Mutating a minibinder against Nectin-4

The target is the Ig-like V-type domain of Nectin-4 from Xenopus tropicalis: GVVHTEKSMTAVLGTDVTMPCYYQAEAGEKVAQVVWLKKGANGQNMEIALLNTEYGANIFGAYEGRIKEKAPLDPADGGIVLRNAVQPDEGTYLCRVNTFPAGNFDAELELK

The starting design is a minibinder of 64 residues: MSEEEMLEEMVETAKQLIPFYRGEIAAIRRAGETRSEVHLLNEKPLPMLQAKLRRLQRELRRVQ

The two are predicted to dock like this:
């Protein structure tokens, strides 16, 4: 299927930013998890969050306490809220939807 | 939807999830990124799903 997000968003410092990630499934596809990543300076992706249909959400590293996922988790809606935006939050984010049997589907979001 | 049909769907979903997680783990190991937090979490559900699948298959046989 197809992952939908906002191509580009402008953040107001100190506000919460809703970063959408909607997956439009094709017949027979099932979502296992949604992975949020931020592209790093050296081309390495920073892992932000894993939203898993079997065991729930896990928020990683510096993002602990800063991410709010939807509750209950919706397989089609992997959007997250980034709380209290700061200037280092600018950059390219990737929403990766892991499906079976079809595989992974990605969308990129620029946060400015 | 009948109990049998619900159990059949749950069994099929579990049968698909187990190879999905095995595939993800194998791909990350092939890439040498075994310290990834995503990789570590993908290993977590396998024994639980395998046990869940066996339980679901037992229940399905009892209602057929």
């Amino acid at each position: 299927g197809v992952v939908h997000t906002e191509k580009s968003m402008t953040a107001v410092l100190g506000t919460d930013v809703t970063m959408p990630c909607y997956y439009q499934a094709e017949a027979g596809e099932k979502v296992a998890q949604v992975v949020w990543l931020k592209k790093g300076a050296n081309g390495q992706n920073m892992e932000i969050a894993l939203l898993n249909t079997e065991y729930g959400a896990n928020i990683f590293g510096a993002y602990e306490g800063r991410i709010k996922e939807k509750a209950p988790l919706d397989p089609a809606d992997g959007g997250i809220v980034l709380r209290n935006a700061v200037q280092p939050d600018e950059g390219t984010y990737l929403c990766r939807v892991n499906t079976f049997p079809a595989g992974n589907f990605d969308a990129e979001l620029e946060l400015k | 939807m009948s109990e049998e049909e619900m159990l059949e769907e749950m069994v099929e979903t579990a049968k698909q999830l187990i190879p999905f997680y095995r595939g993800e783990i194998a791909a990350i190991r092939r890439a040498g990124e075994t310290r990834s937090e995503v990789h570590l979490l993908n290993e977590k559900p396998l024994p639980m799903l395998q046990a869940k699948l066996r339980r679901l298959q037992r229940e399905l046989r009892r209602v057929q």

The site lies almost entirely on the target's strands. It offers nonpolar and aromatic surface at Ala32, Val35, Leu50, Tyr55, Phe60 and Phe100, polar groups at Gln33, Asn52, Asn58, Asn98 and Thr99, and charges at Lys30, Glu47 and the loop residue Glu54. All structures and binding outcomes here are computed, not measured.

How is L17I expected to bind relative to the starting design?

Result: Binding is likely impaired. The mutation moves a side-chain branch next to the backbone of the binder's first helix, which helices generally tolerate less well. Neither design can be placed reliably on the target, so contacts cannot explain the loss. Leu17 stays.

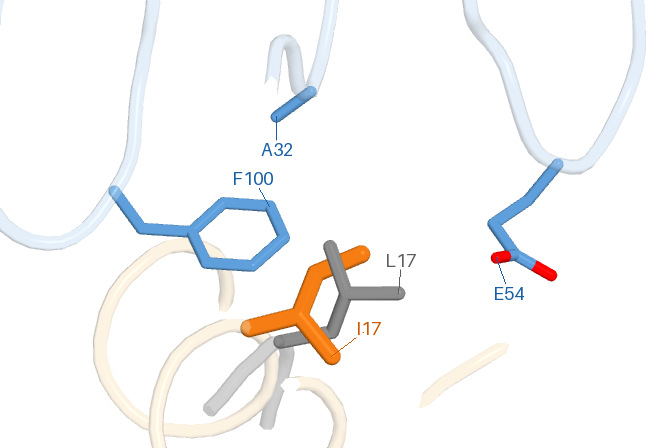
L17I beside target Ala32, Glu54 and Phe100, with the old side chain gray, the new one orange and target residues blue. Throughout, dashed lines are the polar contacts of just the one model drawn; the text counts only contacts that most of the models share.

Is Y21P a gain, a loss or neutral for binding?

Result: A predicted loss. Proline removes an aromatic side chain from the first helix and lacks the backbone NH that helical hydrogen bonding uses. Either could matter, but the binding geometry is uncertain both before and after. The binder keeps Tyr21.

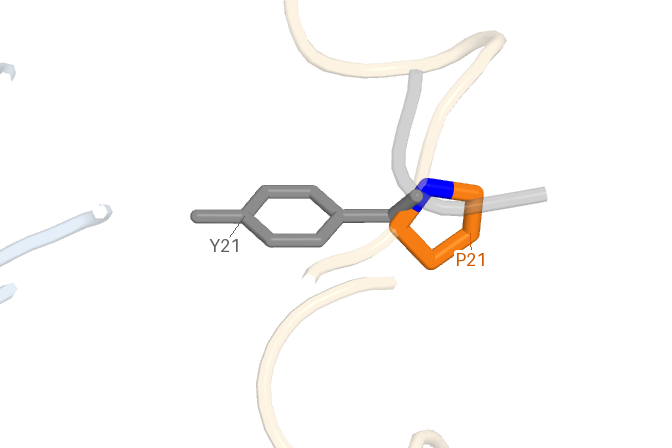
Y21P, with the old binder laid onto the new pose and no target residue near enough to draw.

Suppose F20R is introduced into the binder. What happens to its binding?

Result: It is predicted to weaken. A nonpolar ring in the first helix gives way to a flexible, positively charged side chain. With no dependable model of either complex, the cause remains open, and the starting design is retained.

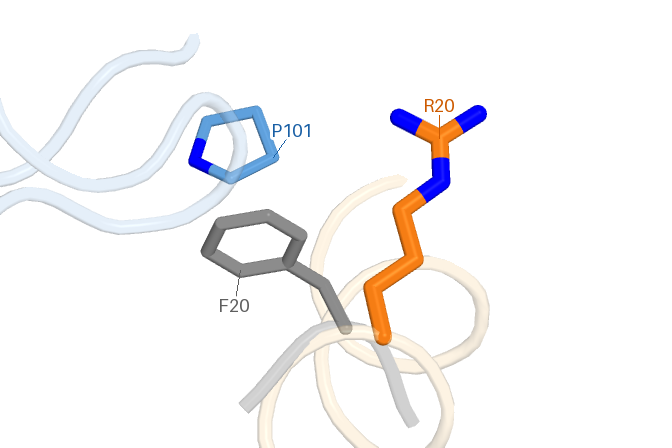
F20R near target Pro101, with the old binder laid onto the new pose.

Does P45F improve binding to the target?

Result: Yes, predicted binding improves greatly. The binder goes from an uncertain placement to a well-defined one, with Phe45 in its second helix resting against target Leu50, Asn52 and Tyr55. A large nonpolar side chain plausibly covers this patch well, and removing proline may also steady the helix. This variant becomes the best design so far.

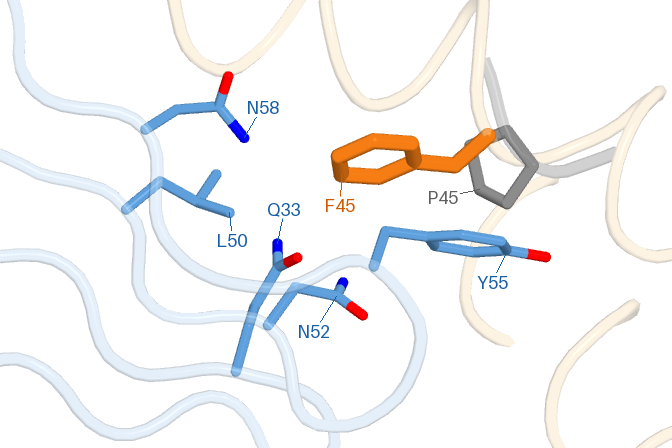
P45F among target Gln33, Leu50, Asn52, Tyr55 and Asn58.

Would Y21N make the binder bind any differently from the best design so far?

Result: Yes, more weakly in the prediction. Binder Tyr21 hydrogen-bonds to target Asn52, whereas Asn21 makes no lasting contact with the target. Asparagine can form hydrogen bonds too, but it is probably too short to span this gap. Tyrosine stays.

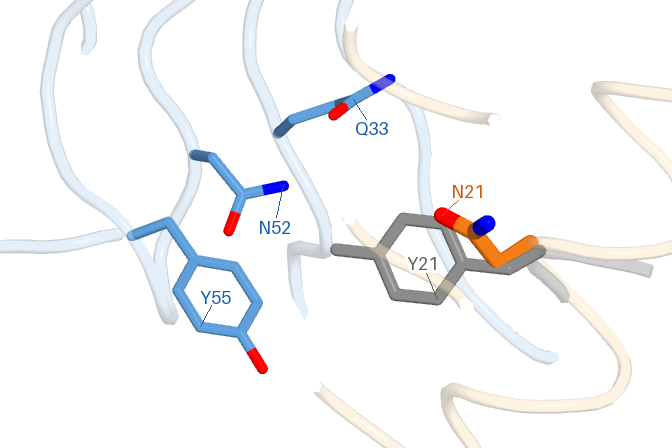
Y21N near target Gln33, Asn52 and Tyr55.

Is binding diminished in the L49T variant?

Result: No; it is predicted to be greatly enhanced. Leu49, in the binder's second helix, makes a backbone hydrogen bond to target Tyr55. Thr49 preserves it and adds a further hydrogen bond to that tyrosine. The new bond may contribute, but a smaller, polar side chain may simply suit this spot better than leucine. L49T is carried forward with P45F.

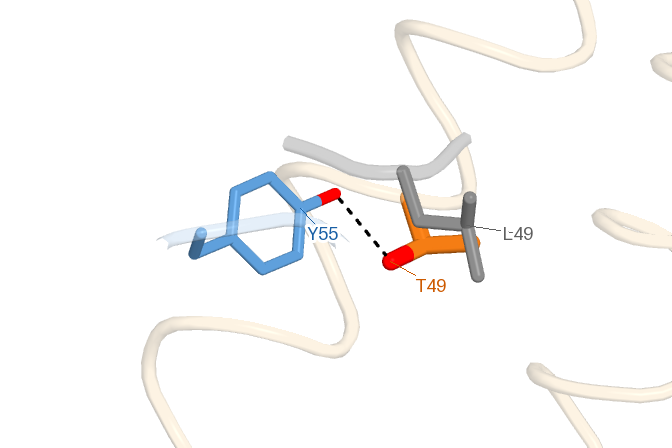
L49T beside target Tyr55.

What is the expected outcome of I28F relative to the best design so far?

Result: Binding is likely improved. Neither Ile28 nor Phe28, in the binder's first helix, is in steady contact with the target, so the contacts do not explain the gain. An effect on the binder's own packing is one possibility. I28F joins P45F and L49T in the best design so far.

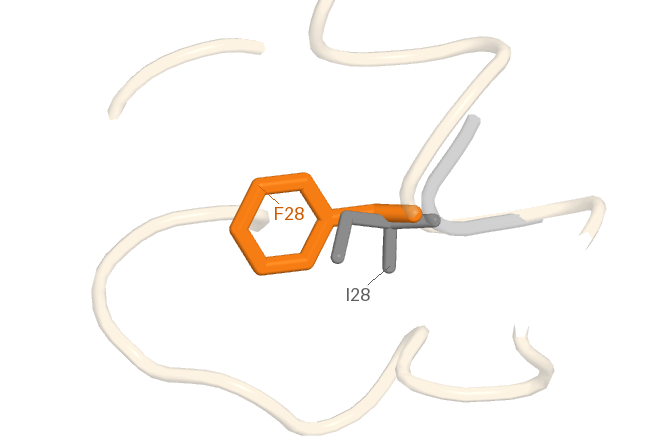
I28F, with no target residue near enough to draw.

Does K52D count as a gain, a loss or neutral?

Result: Neutral, as modelled. Binder Lys52, in the second helix, forms a salt bridge with target Glu54. Asp52 gives that up and hydrogen-bonds to target Tyr55. Tolerance of a reversed charge suggests that the bridge is worth little, as is common where water competes for charged groups. The mutation is not adopted.

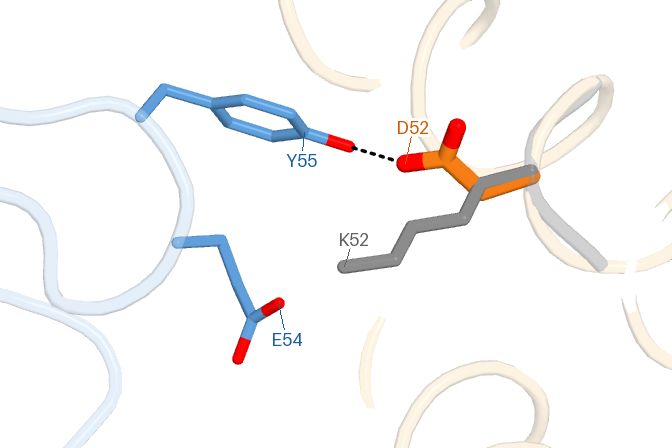
K52D near target Glu54 and Tyr55.

If E37F is introduced, what happens to binding?

Result: It is expected to weaken sharply. Glu37, early in the binder's second helix, lies against target Phe60 and makes a backbone hydrogen bond to target Glu47. Phe37 keeps both interactions and also presses against target Val35, Leu37, Glu47, Ala49 and Leu50.

Contacts change elsewhere too. Binder Phe20 reaches target Thr99, and binder Thr34 and Arg35 engage target Glu47, but binder Leu17 leaves target Ala32 and Glu54, and binder Val38 leaves target Val35. The nonpolar replacement seems to shift the binder into a poorer seating despite the added local contact. Glu37 stays.

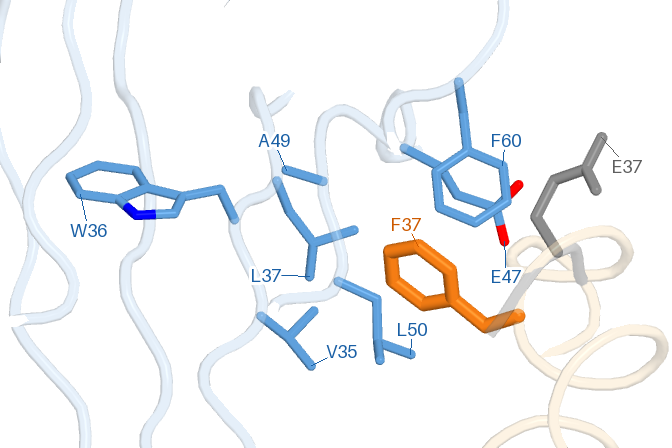
E37F among target Val35, Leu37, Glu47, Ala49, Leu50 and Phe60.

Does F45I improve binding?

Result: No, it makes predicted binding far worse. Binder Phe45 spans target Leu50, Asn52 and Tyr55, while Ile45 reaches only Tyr55. Binder Leu17 also loses touch with target Ala32. Being nonpolar is apparently not enough here, and the shorter, branched side chain probably leaves part of the patch uncovered. Phe45 is retained.

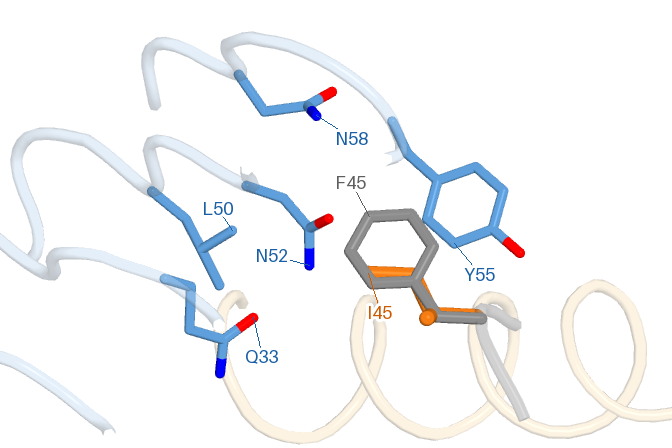
F45I among target Gln33, Leu50, Asn52, Tyr55 and Asn58.

Would F45M bind any differently from the best design so far?

Result: No, essentially no differently in the model. Binder Met45 meets target Leu50, Asn52 and Tyr55, just as phenylalanine does. Set beside the isoleucine variant, this suggests that the position needs nonpolar reach more than an aromatic ring. With nothing gained, Phe45 stays.

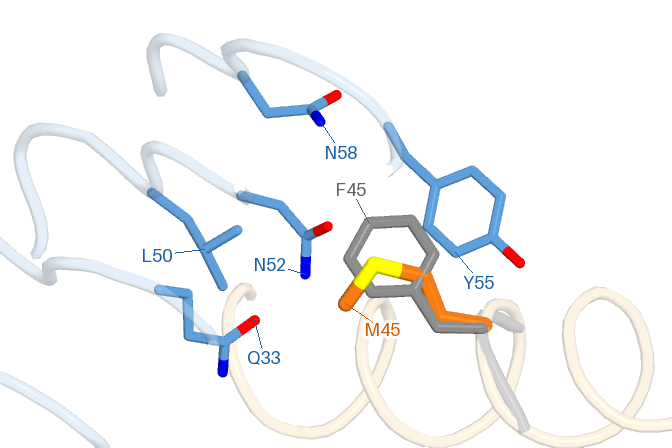
F45M with target Gln33, Leu50, Asn52, Tyr55 and Asn58.

Is binding diminished in the L41K variant?

Result: No, it is predicted to be undiminished. Leu41, in the binder's second helix, sits against target Leu50, Asn58 and Phe60. Lys41 does the same and adds a hydrogen bond to Asn58, while binder Val38 loses contact with target Leu50. Lysine's hydrocarbon stem probably stands in for leucine, and the new bond brings no net benefit. Leu41 is kept.

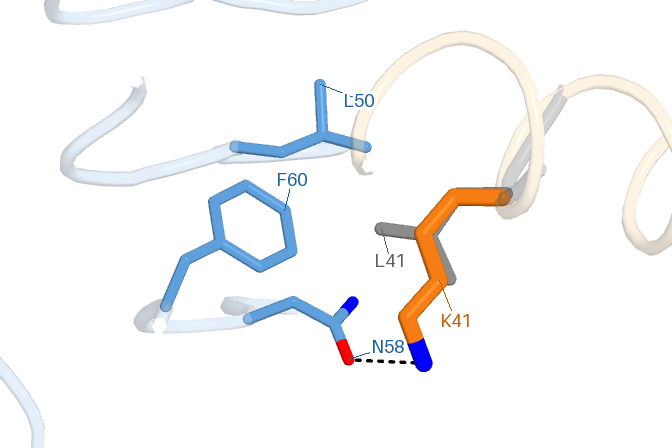
L41K beside target Leu50, Asn58 and Phe60.

How is K52E expected to compare with the best design so far?

Result: Binding is likely comparable. The salt bridge from binder Lys52 to target Glu54 disappears, and Glu52 finds no steady partner on the target. Both acidic replacements are therefore tolerated, which strengthens the inference that the bridge is dispensable. Lys52 remains.

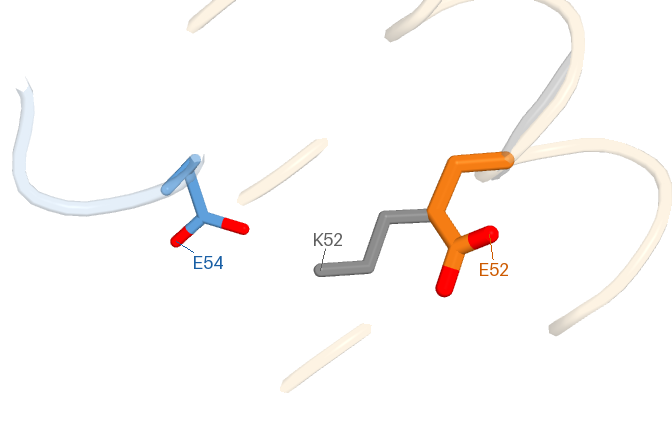
K52E near target Glu54.

Is Y21R a gain, a loss or neutral?

Result: A large predicted loss. Binder Arg21 hydrogen-bonds to target Gln33 in place of tyrosine's bond to target Asn52, and the neighboring binder Phe20 no longer rests on Gln33. Length and hydrogen bonding alone do not seem to replace tyrosine, whose rigid ring may hold its hydroxyl where Asn52 can use it. Tyr21 stays.

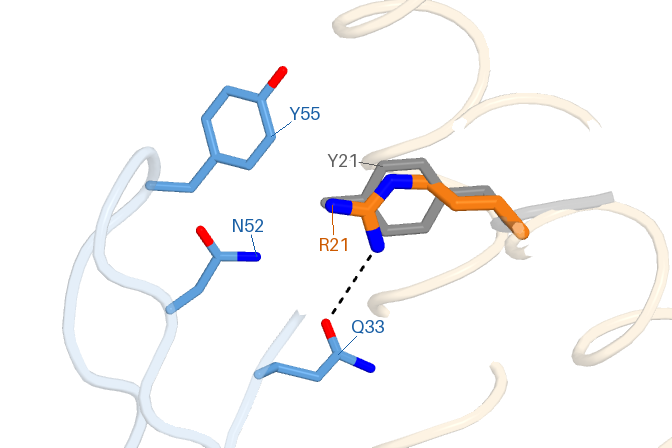
Y21R near target Gln33, Asn52 and Tyr55.

Suppose the binder carries E37I. What happens to its binding?

Result: It is predicted to weaken. Binder Ile37 keeps glutamate's backbone hydrogen bond to target Glu47 and its contact with Phe60, and adds packing against Glu47 and Leu50. The same contacts come and go elsewhere as with E37F, including the losses at binder Leu17 and Val38. Both nonpolar replacements thus appear to reseat the binder unfavorably, the smaller one at less cost. Glu37 is retained.

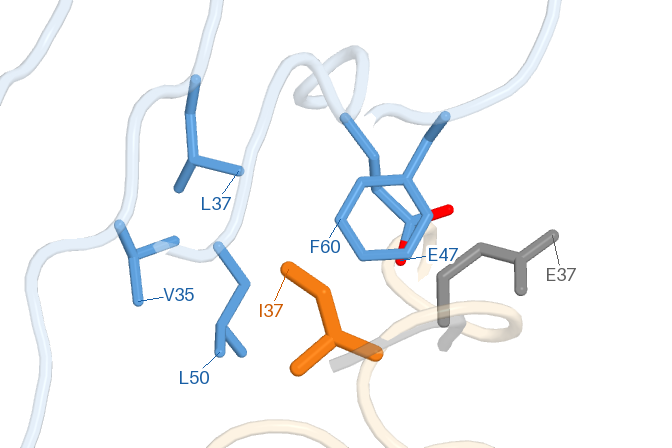
E37I among target Val35, Leu37, Glu47, Leu50 and Phe60.

Does V38F improve binding to the target?

Result: No, it is roughly neutral in the prediction. Val38, in the binder's second helix, nestles against target Val35, Glu47, Leu50 and Phe60. Phe38 keeps these partners and extends to target Leu37. There seems to be room for a ring but no reward for it, so Val38 stays.

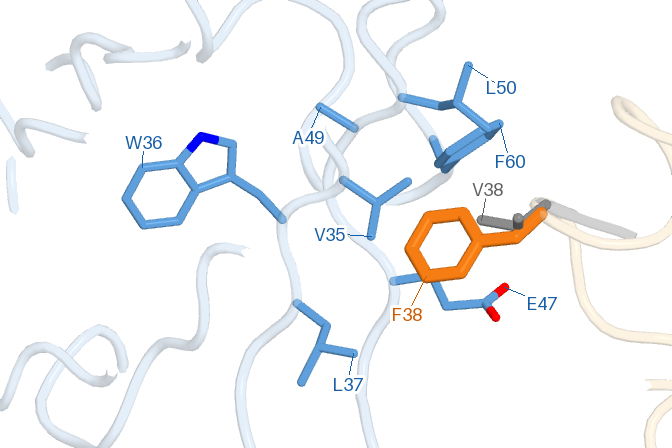
V38F among target Val35, Leu37, Glu47, Leu50 and Phe60.

Would N42H change how well the binder holds the target?

Result: No, computed binding is essentially the same. Asn42, in the binder's second helix, hydrogen-bonds to target Gln33. His42 also makes this bond and lies against Gln33, while binder Val38 draws away from target Val35 and Leu50. The gain and the losses may offset each other. Asn42 is kept.

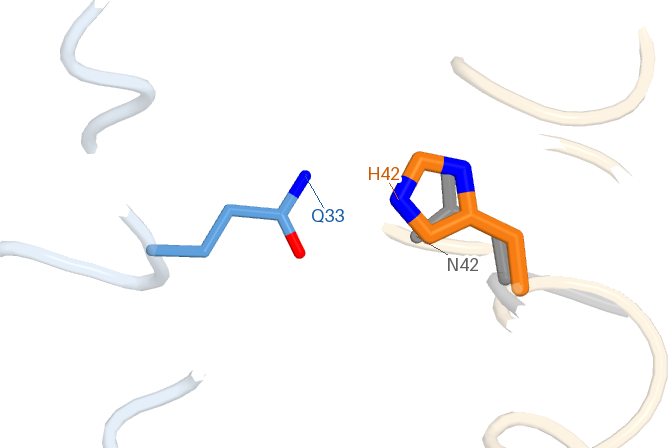
N42H beside target Gln33.

Is binding diminished in the T49N variant?

Result: No, it is expected to hold up. Binder Asn49 retains the backbone hydrogen bond to target Tyr55 but lacks threonine's additional bond, and binder Leu17 loses contact with target Ala32. This suggests that the large gain from L49T owes more to exchanging leucine for a compact polar residue than to the additional bond. Thr49 remains.

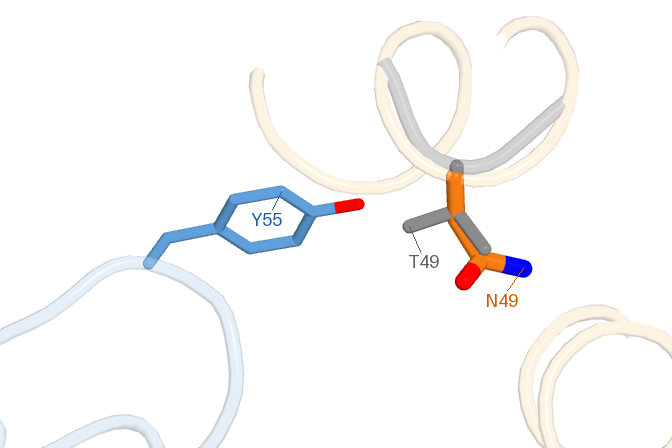
T49N beside target Tyr55.

What is the expected outcome of V38I against the best design so far?

Result: Binding is likely comparable. Binder Ile38 touches target Val35, Glu47, Leu50 and Phe60, the same residues as valine. As with phenylalanine, extra bulk appears to add nothing here, and the mutation is not carried forward.

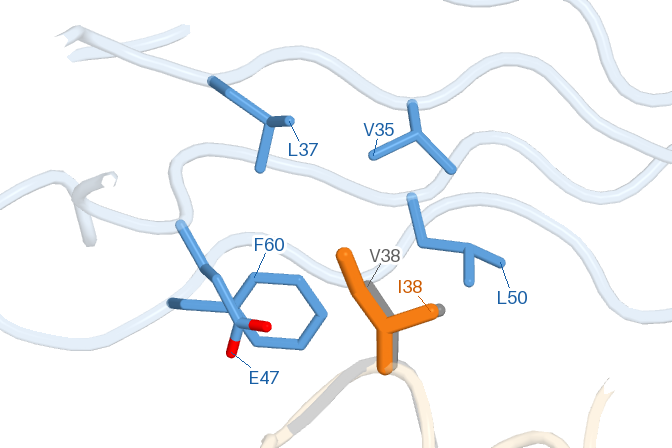
V38I among target Val35, Leu37, Glu47, Leu50 and Phe60.

The best design overall carries I28F, P45F and L49T: MSEEEMLEEMVETAKQLIPFYRGEIAAFRRAGETRSEVHLLNEKFLPMTQAKLRRLQRELRRVQ

It is predicted to bind far better than the starting design, and its interface is modelled with confidence.

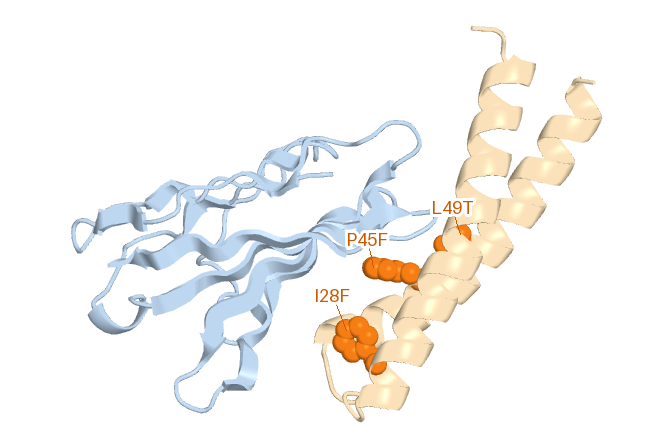
The final complex, with the target pale blue, the binder pale orange and the side chains that differ from the start as orange spheres.

The predictions favor a binder whose second helix lays nonpolar side chains across the target's strands. Binder position 45 needs enough reach to cover target Leu50, Asn52 and Tyr55, which phenylalanine or methionine supplies. Position 49, beside target Tyr55, favors a compact polar residue such as threonine or asparagine. Positions 38 and 41, against target Leu50 and Phe60, are more forgiving: valine, isoleucine or phenylalanine serves at 38, and leucine or lysine at 41. Asparagine or histidine at 42 can bond to target Gln33, and either charge is tolerated at binder position 52.

On the first helix, the predictions favor Tyr21 for its bond to target Asn52, Phe20 against target Ala32, Gln33 and Asn98, and Leu17 against target Ala32, Glu54 and Phe100. Binder Phe28 helps without any steady target contact. Binder Thr13, Gln16, Ser36 and Met48 meet target Lys30, Phe100, Glu47 and Tyr55, respectively, but no variant tests their importance.

The changes to avoid, by these predictions, are proline or isoleucine at binder position 45, leucine at 49, isoleucine at 17, arginine at 20, and proline, asparagine or arginine at 21. At position 37 they favor glutamate over bulky nonpolar residues, whose added local packing comes with lost contacts elsewhere in the interface.